# Reshaping a nanobody's interface with a DUF2187 protein

The target is a DUF2187 domain-containing protein from Bacillota, and the sequence shown may be just one domain of it. The site considered here spans several strands, their neighbouring loops and a few helical residues.

Target sequence: MEKEKLHIGDQVTCSVKEDMDAPFEGVVEKVYENSALLSITQYASADRTHAMELNHKIVVSLARMKMAKKQAHQAKEA

Starting nanobody (VHH): EVQLLESGGGEVQPGGSLRLSCAASGFTVSDAWMSWYRQAPGKQREWVSTIDLMGDTYYAESVKGRFTISRDNAKNTLYLQMSSLRAEDTAVYYCAKWEKPPGSNEPPGYEYWGQGTLVTVKP

Computed backbone of the complex, before any changes:
Amino acid sequence: MEKEKLHIGDQVTCSVKEDMDAPFEGVVEKVYENSALLSITQYASADRTHAMELNHKIVVSLARMKMAKKQAHQAKEA
Amino acid sequence: EVQLLESGGGEVQPGGSLRLSCAASGFTVSDAWMSWYRQAPGKQREWVSTIDLMGDTYYAESVKGRFTISRDNAKNTLYLQMSSLRAEDTAVYYCAKWEKPPGSNEPPGYEYWGQGTLVTVKP
């Protein structure tokens, strides 16, 4: 994921096997240079306990995320 | 109405192969995240594989390199090609459709499930 394409409020798909068994979706709360803070919004039922332990928040490297779908409002900062 | 019907389960020898199918109705398989899960007797249901909207595939470490998830949009069907099967793969396999990601207050982590198809790998 290119940092320039990622904005607060975007929905992203992540795979972070260290914390979550399955891929999950999050909403971007803050963008850093090489990572982003996400609110976890969708996850596999197998990961329910993992999401609870994380309090539904996780910092994920930009390399481990992609847009869940095309940005409807574009990268013009919603 | 969303319905998922798994088939293709059966008995197989160690090292063997099976292809599971999940016929979907009430939605288009390419418009949803689709997953396979499995549940061995007395164990918790375990995630096996996912295919996302863009066609990217994800696998549990225990099956990586042995299983392949795919879909056929013309038949509206999800597949799991299993090879190099082991006794530990014995389980009921479930097809699952994820709820569409919310821009909303919907509860996270909910999925629609099929009724399952049994795979038995004989020792």

All structures and binding outcomes below come from computation, and none has been measured. Residues are numbered sequentially along each chain, without an antibody numbering scheme. Each variant is made from the current lead and compared with it, beginning with the starting nanobody, which has no reliable predicted pose on the target.

## 1. T50S

T50S, in CDR2, is predicted to weaken binding and is dropped. Serine keeps threonine's hydroxyl but lacks its methyl group. Neither design docks convincingly, so contacts cannot explain the difference.

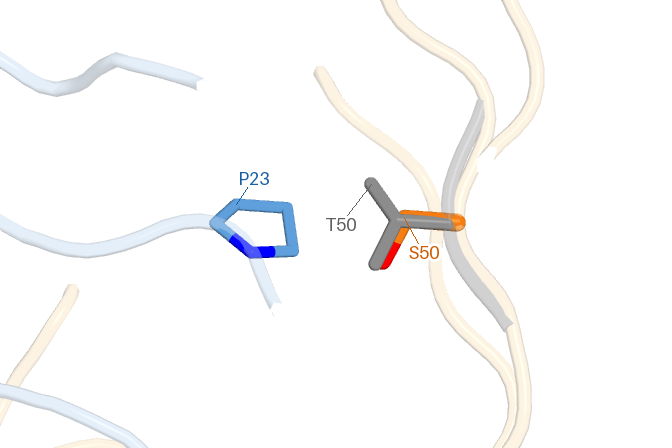
T50S near target Pro23, with the old binder laid onto the new pose (old side chain gray, new orange, target residues blue). Here and below, any dashes link polar atoms that lie close in one sampled model; the discussion ignores those that don't recur across predictions.

## 2. L53D

With L53D, also in CDR2, the nanobody is predicted to bind more tightly, and this variant becomes the current lead. A credible pose appears, in which Asp53 rests against target Lys69 and hydrogen-bonds to it through the binder's backbone. An acidic side chain plausibly suits this positively charged neighbourhood better than leucine does.

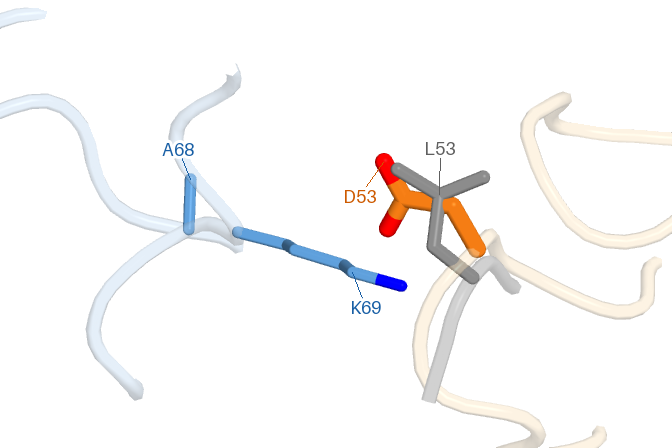
L53D beside target Ala68 and Lys69.

## 3. D56E/E111L

D56E/E111L ranks far lower and is set aside. In the current lead, Asp56 forms a salt bridge with target Lys66, and Glu111 in CDR3 hydrogen-bonds to target Ser45. The variant has no dependable pose. A longer acid may misalign the bridge, and leucine's side chain cannot hydrogen-bond, so either replacement could be responsible.

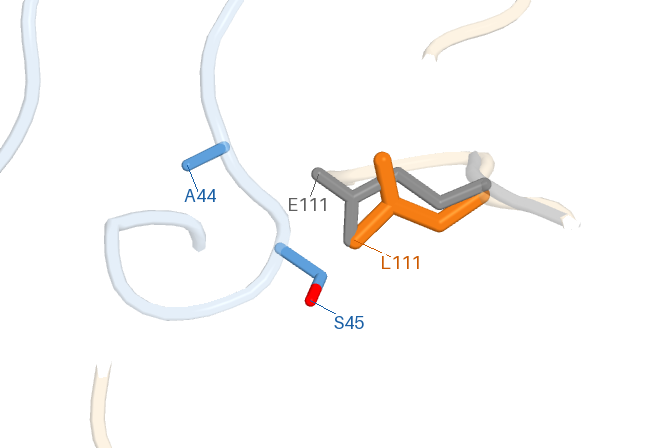
E111L near target Ala44 and Ser45, overlaid on the earlier pose.

## 4. W33T/T50W

The predicted effect of W33T/T50W is strongly negative. The current lead's Trp33, in CDR1, covers target Thr13, Pro23 and Glu25 and hydrogen-bonds to the last, while its Thr50 also meets that proline. Docking becomes uncertain after the exchange, which may leave a gap at one position and crowd the other.

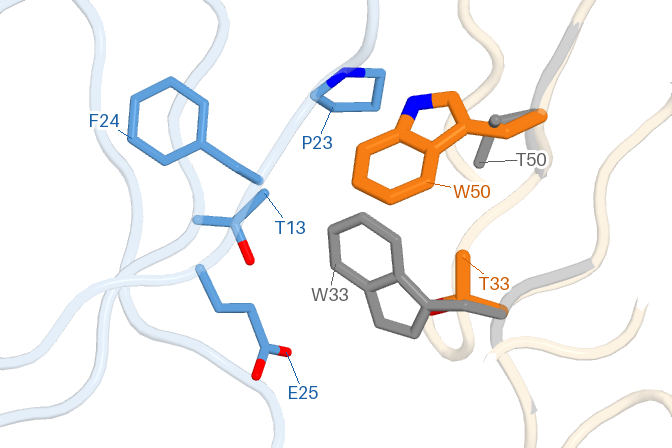
W33T/T50W on the earlier pose, with target Thr13, Pro23, Phe24 and Glu25.

## 5. Y59K/G109E

Y59K/G109E is expected to hurt considerably. Beforehand, the backbone of CDR2's Tyr59 hydrogen-bonds to target Lys17, and CDR3's Gly109 grazes target Gln42, Tyr43, Ser45 and Arg48. Afterwards, no pose is trustworthy. The new lysine might repel the target's, or glutamate might not fit where glycine does.

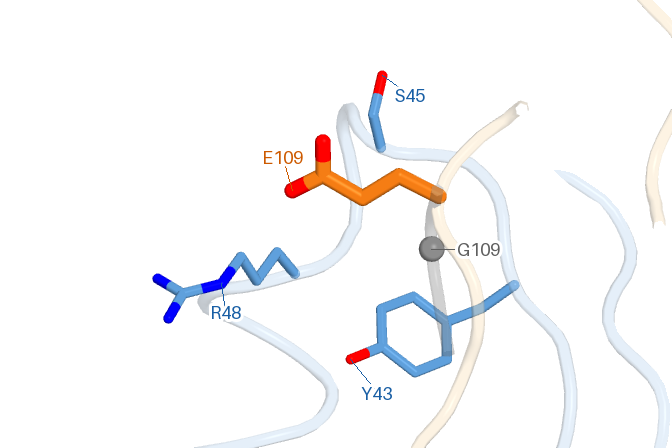
G109E with target Tyr43, Ser45 and Arg48.

## 6. T50V/D53Y

The T50V/D53Y variant is predicted to bind more weakly. It alters the binder residues touching target Pro23 and Lys69, respectively, and can no longer be placed reliably. Valine preserves threonine's shape without its hydroxyl, while tyrosine removes the negative charge beside the lysine. Either loss may matter.

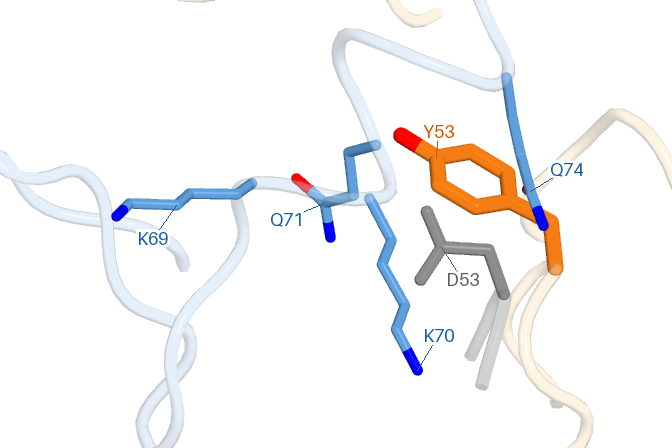
D53Y near target Lys69, Lys70, Gln71 and Gln74.

## 7. M54D

M54D ranks about the same, so the current lead keeps Met54 in CDR2. Both side chains lie against target Lys66 and Lys69, and aspartate adds a salt bridge to the former. Binder Trp33 also gains contact with target Phe24. The cost of stripping water from charged groups may cancel the benefit of the new bridge.

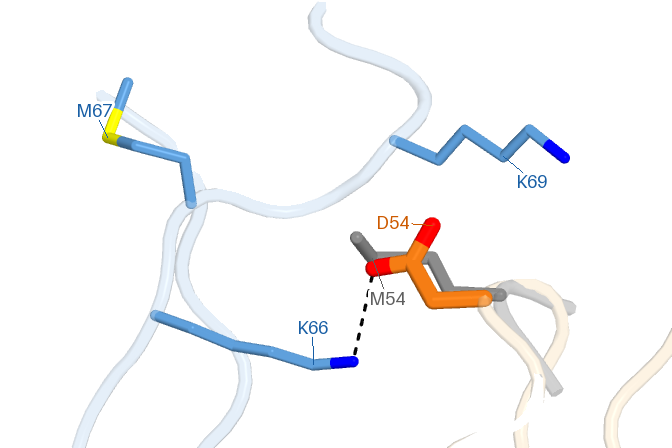
M54D alongside target Lys66, Met67 and Lys69.

## 8. T50M/Y58E

T50M/Y58E is predicted to weaken binding sharply. In the current lead, both CDR2 residues touch target Pro23, and Tyr58 also reaches target Ser15. The variant lacks a convincing pose. Aromatic rings stack well on proline, so glutamate is probably a poor substitute, though the longer methionine could also interfere.

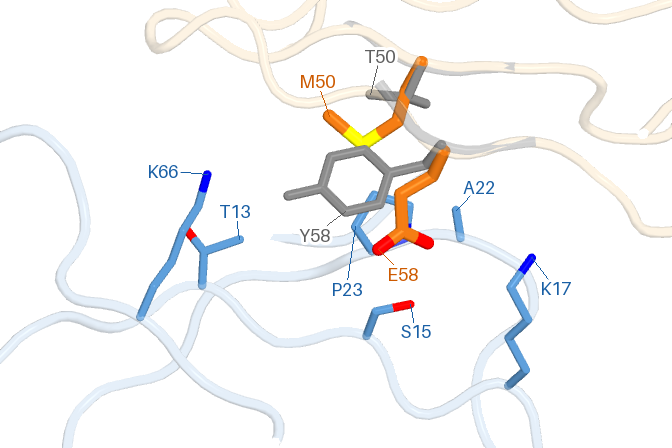
T50M/Y58E on the earlier pose, around target Ser15, Lys17, Ala22 and Pro23.

## 9. G109P/E111S

G109P/E111S ranks far below the current lead. Gly109's light contacts and Glu111's hydrogen bond to target Ser45 give way to an uncertain placement. Proline may force an unsuitable bend in CDR3, and serine may be too short to keep the bond.

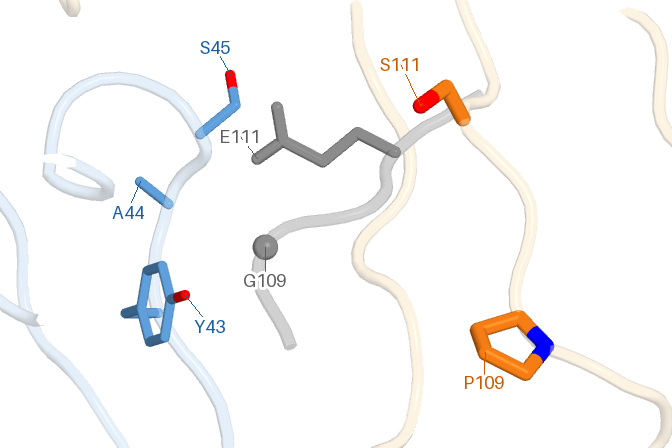
G109P/E111S superimposed on the earlier pose, beside target Tyr43, Ala44 and Ser45.

## 10. K100E/P108Q

For K100E/P108Q, both in CDR3, the predicted effect is large and negative. The current lead's Lys100 only brushes target Glu25 and Gln42, while its Pro108 sits against target Tyr43. The variant does not dock reliably, perhaps because two acids now approach each other or because glutamine reshapes the loop.

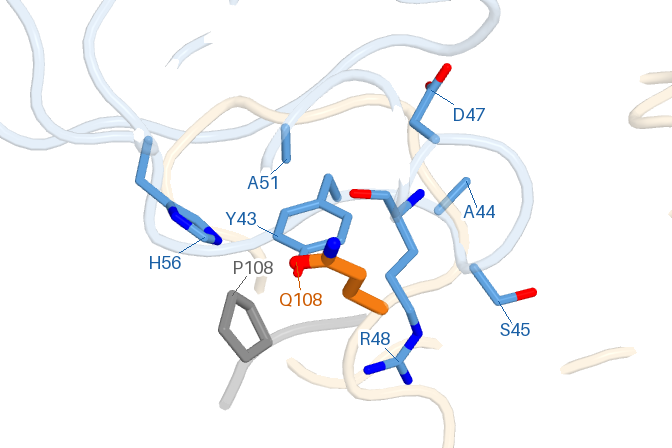
P108Q on the earlier pose, near target Tyr43, Arg48 and His56.

## 11. P108V/E111R

Much weaker binding is predicted for P108V/E111R. The replaced residues contact target Tyr43 and Ser45, respectively, and without them the pose is in doubt. Arginine puts a long hydrogen-bond donor in place of an acceptor, which may be harmful, but its effect cannot be separated from valine's.

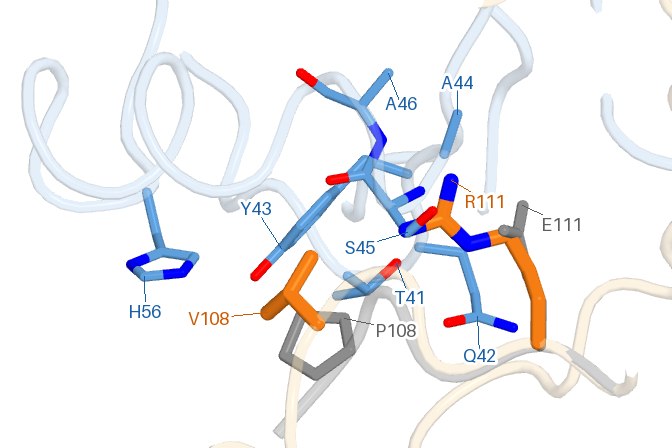
P108V/E111R overlaid on the earlier pose, with target Thr41, Tyr43, Ser45 and His56.

## 12. M54W/P108G

M54W/P108G is predicted to strengthen binding, and both replacements join L53D in the current lead. Trp54 keeps methionine's contacts with target Lys66 and Lys69, adds target Ala68 and hydrogen-bonds to the backbone of target Met67.

Gly108 trades proline's packing for backbone-to-backbone hydrogen bonds with target Thr41 and Tyr43, and binder Pro107 now touches that threonine. Glycine offers flexibility and a backbone NH that proline lacks, which may let CDR3 pair with the target strand. Either replacement could account for the gain.

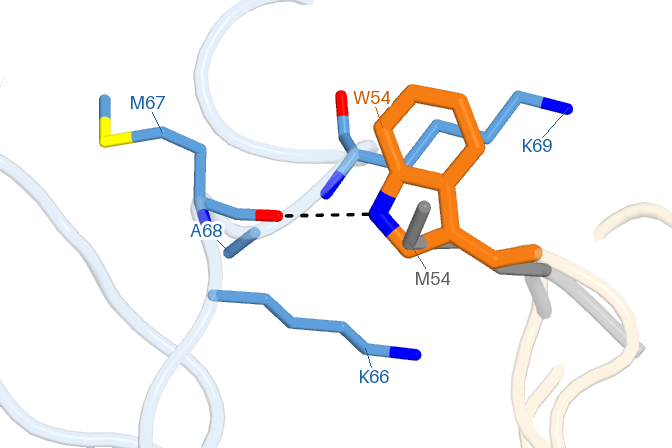
M54W with target Lys66, Met67, Ala68 and Lys69.

## 13. D53V/W98Q

D53V/W98Q is expected to hurt badly and is not kept. In the current lead, Asp53 meets target Lys69, and Trp98 in CDR3 spreads across target Gln42, Tyr43 and Ala44. Losing the charge, the broad ring or both may explain why no credible pose remains.

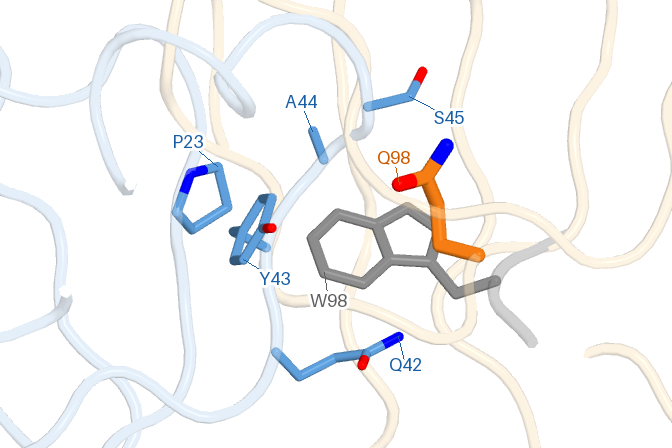
W98Q on the earlier pose, near target Gln42, Tyr43 and Ala44.

## 14. D53W/G109M

With D53W/G109M, the nanobody is predicted to bind far more weakly. Tryptophan replaces the acid beside target Lys69, and methionine adds bulk where glycine skims target Tyr43, Ala44, Ser45 and Arg48. The placement becomes unreliable, possibly through crowding or the lost charge.

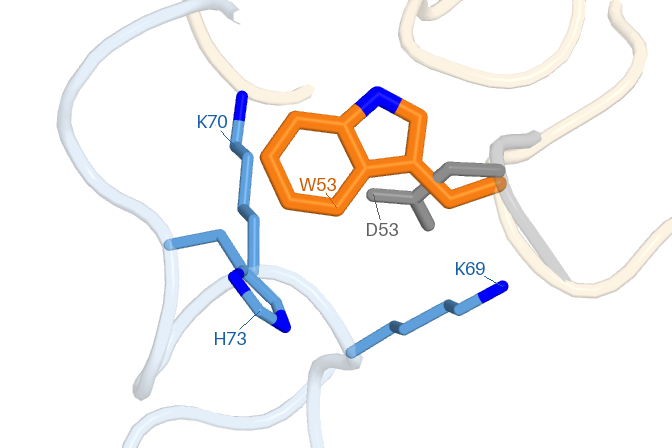
D53W superimposed on the earlier pose, beside target Lys69, Lys70 and His73.

## 15. W54M/P107L

W54M/P107L ranks higher and becomes the current lead. The restored Met54 touches target Ala68 and Lys69, giving up tryptophan's contacts with target Lys66 and Met67. Leu107 in CDR3 lies against target Thr41 and His56, as proline does, and the backbone of binder Ser104 gains a hydrogen bond to target Gln42. Leucine may let the loop settle better, although neither replacement is tested alone.

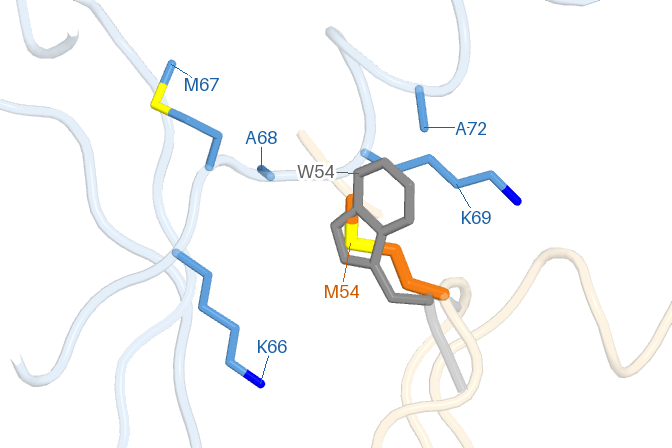
W54M near target Lys66, Met67, Ala68 and Lys69.

## 16. G109Y

On its own, G109Y is predicted to weaken binding greatly, and it is dropped. Tyrosine gains contact with target Tyr43, but glycine's backbone hydrogen bond to target Arg48 disappears. Also lost are the bond from framework Tyr37 to the backbone of target Ser45, binder Glu111's packing against that serine, and binder Ser104's bond to target Gln42. The ring appears to displace its neighbours.

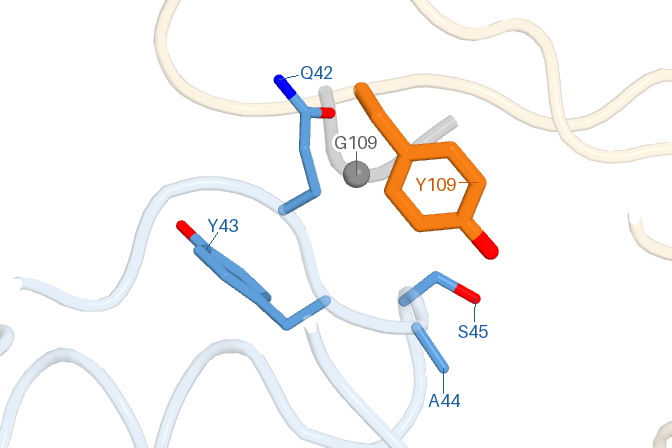
G109Y with target Gln42, Tyr43, Ala44 and Ser45, the old binder laid onto the new pose.

## 17. Y59Q/S104N

Y59Q/S104N ranks much lower. Gln59 preserves the backbone hydrogen bond to target Lys17, whereas Asn104 loses the one to target Gln42 and finds no lasting partner. Binder Tyr37, Lys100 and Gly103 also lose contacts with target Ser45, Gln42 and Gln11, respectively. This suggests a shifted CDR3, without ruling out a cost from Y59Q.

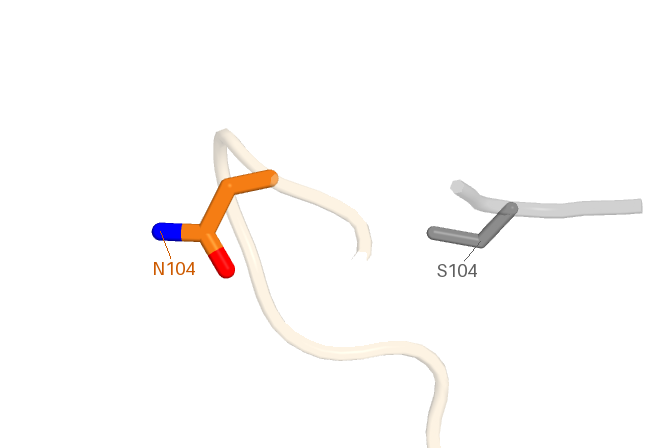
S104N with the old binder laid onto the new pose and no target residue close enough to draw.

## The highest-ranked design

Variant 15 is the best overall, differing from the start by L53D/P107L/P108G. It ranks far above the starting nanobody, and its interface is predicted with moderate confidence.

Its sequence: EVQLLESGGGEVQPGGSLRLSCAASGFTVSDAWMSWYRQAPGKQREWVSTIDDMGDTYYAESVKGRFTISRDNAKNTLYLQMSSLRAEDTAVYYCAKWEKPPGSNELGGYEYWGQGTLVTVKP

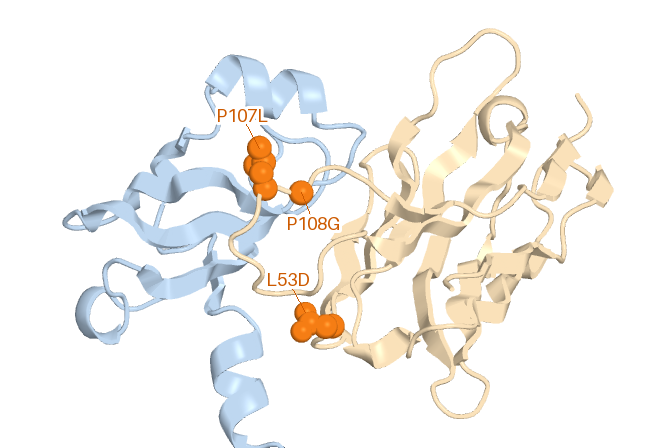
The whole complex, with the target pale blue, the binder pale orange and side chains that differ from the start as orange spheres.

## What this target wants from a binder

Around target Pro23, the predictions favor aromatic packing from binder Trp33, Tyr58 and framework Trp47, with a compact threonine at position 50. Near target Lys69 and Lys66, they favor aspartates at binder positions 53 and 56, with direct evidence only for 53. Position 54 is more tolerant, and an extra acid there brings no predicted gain.

Along target Thr41 to Arg48, the favored CDR3 makes many of its hydrogen bonds through its backbone. It combines leucine at 107 with glycines at 108 and 109, supported by a broad ring at 98, serine at 104 and a glutamate at 111 that bonds to target Ser45.

The predictions argue against bulk at binder position 109, hydrophobic residues at 53, and removing the interface aromatics or Glu111. The warning about 109 is the firmest, since the others rest largely on paired replacements.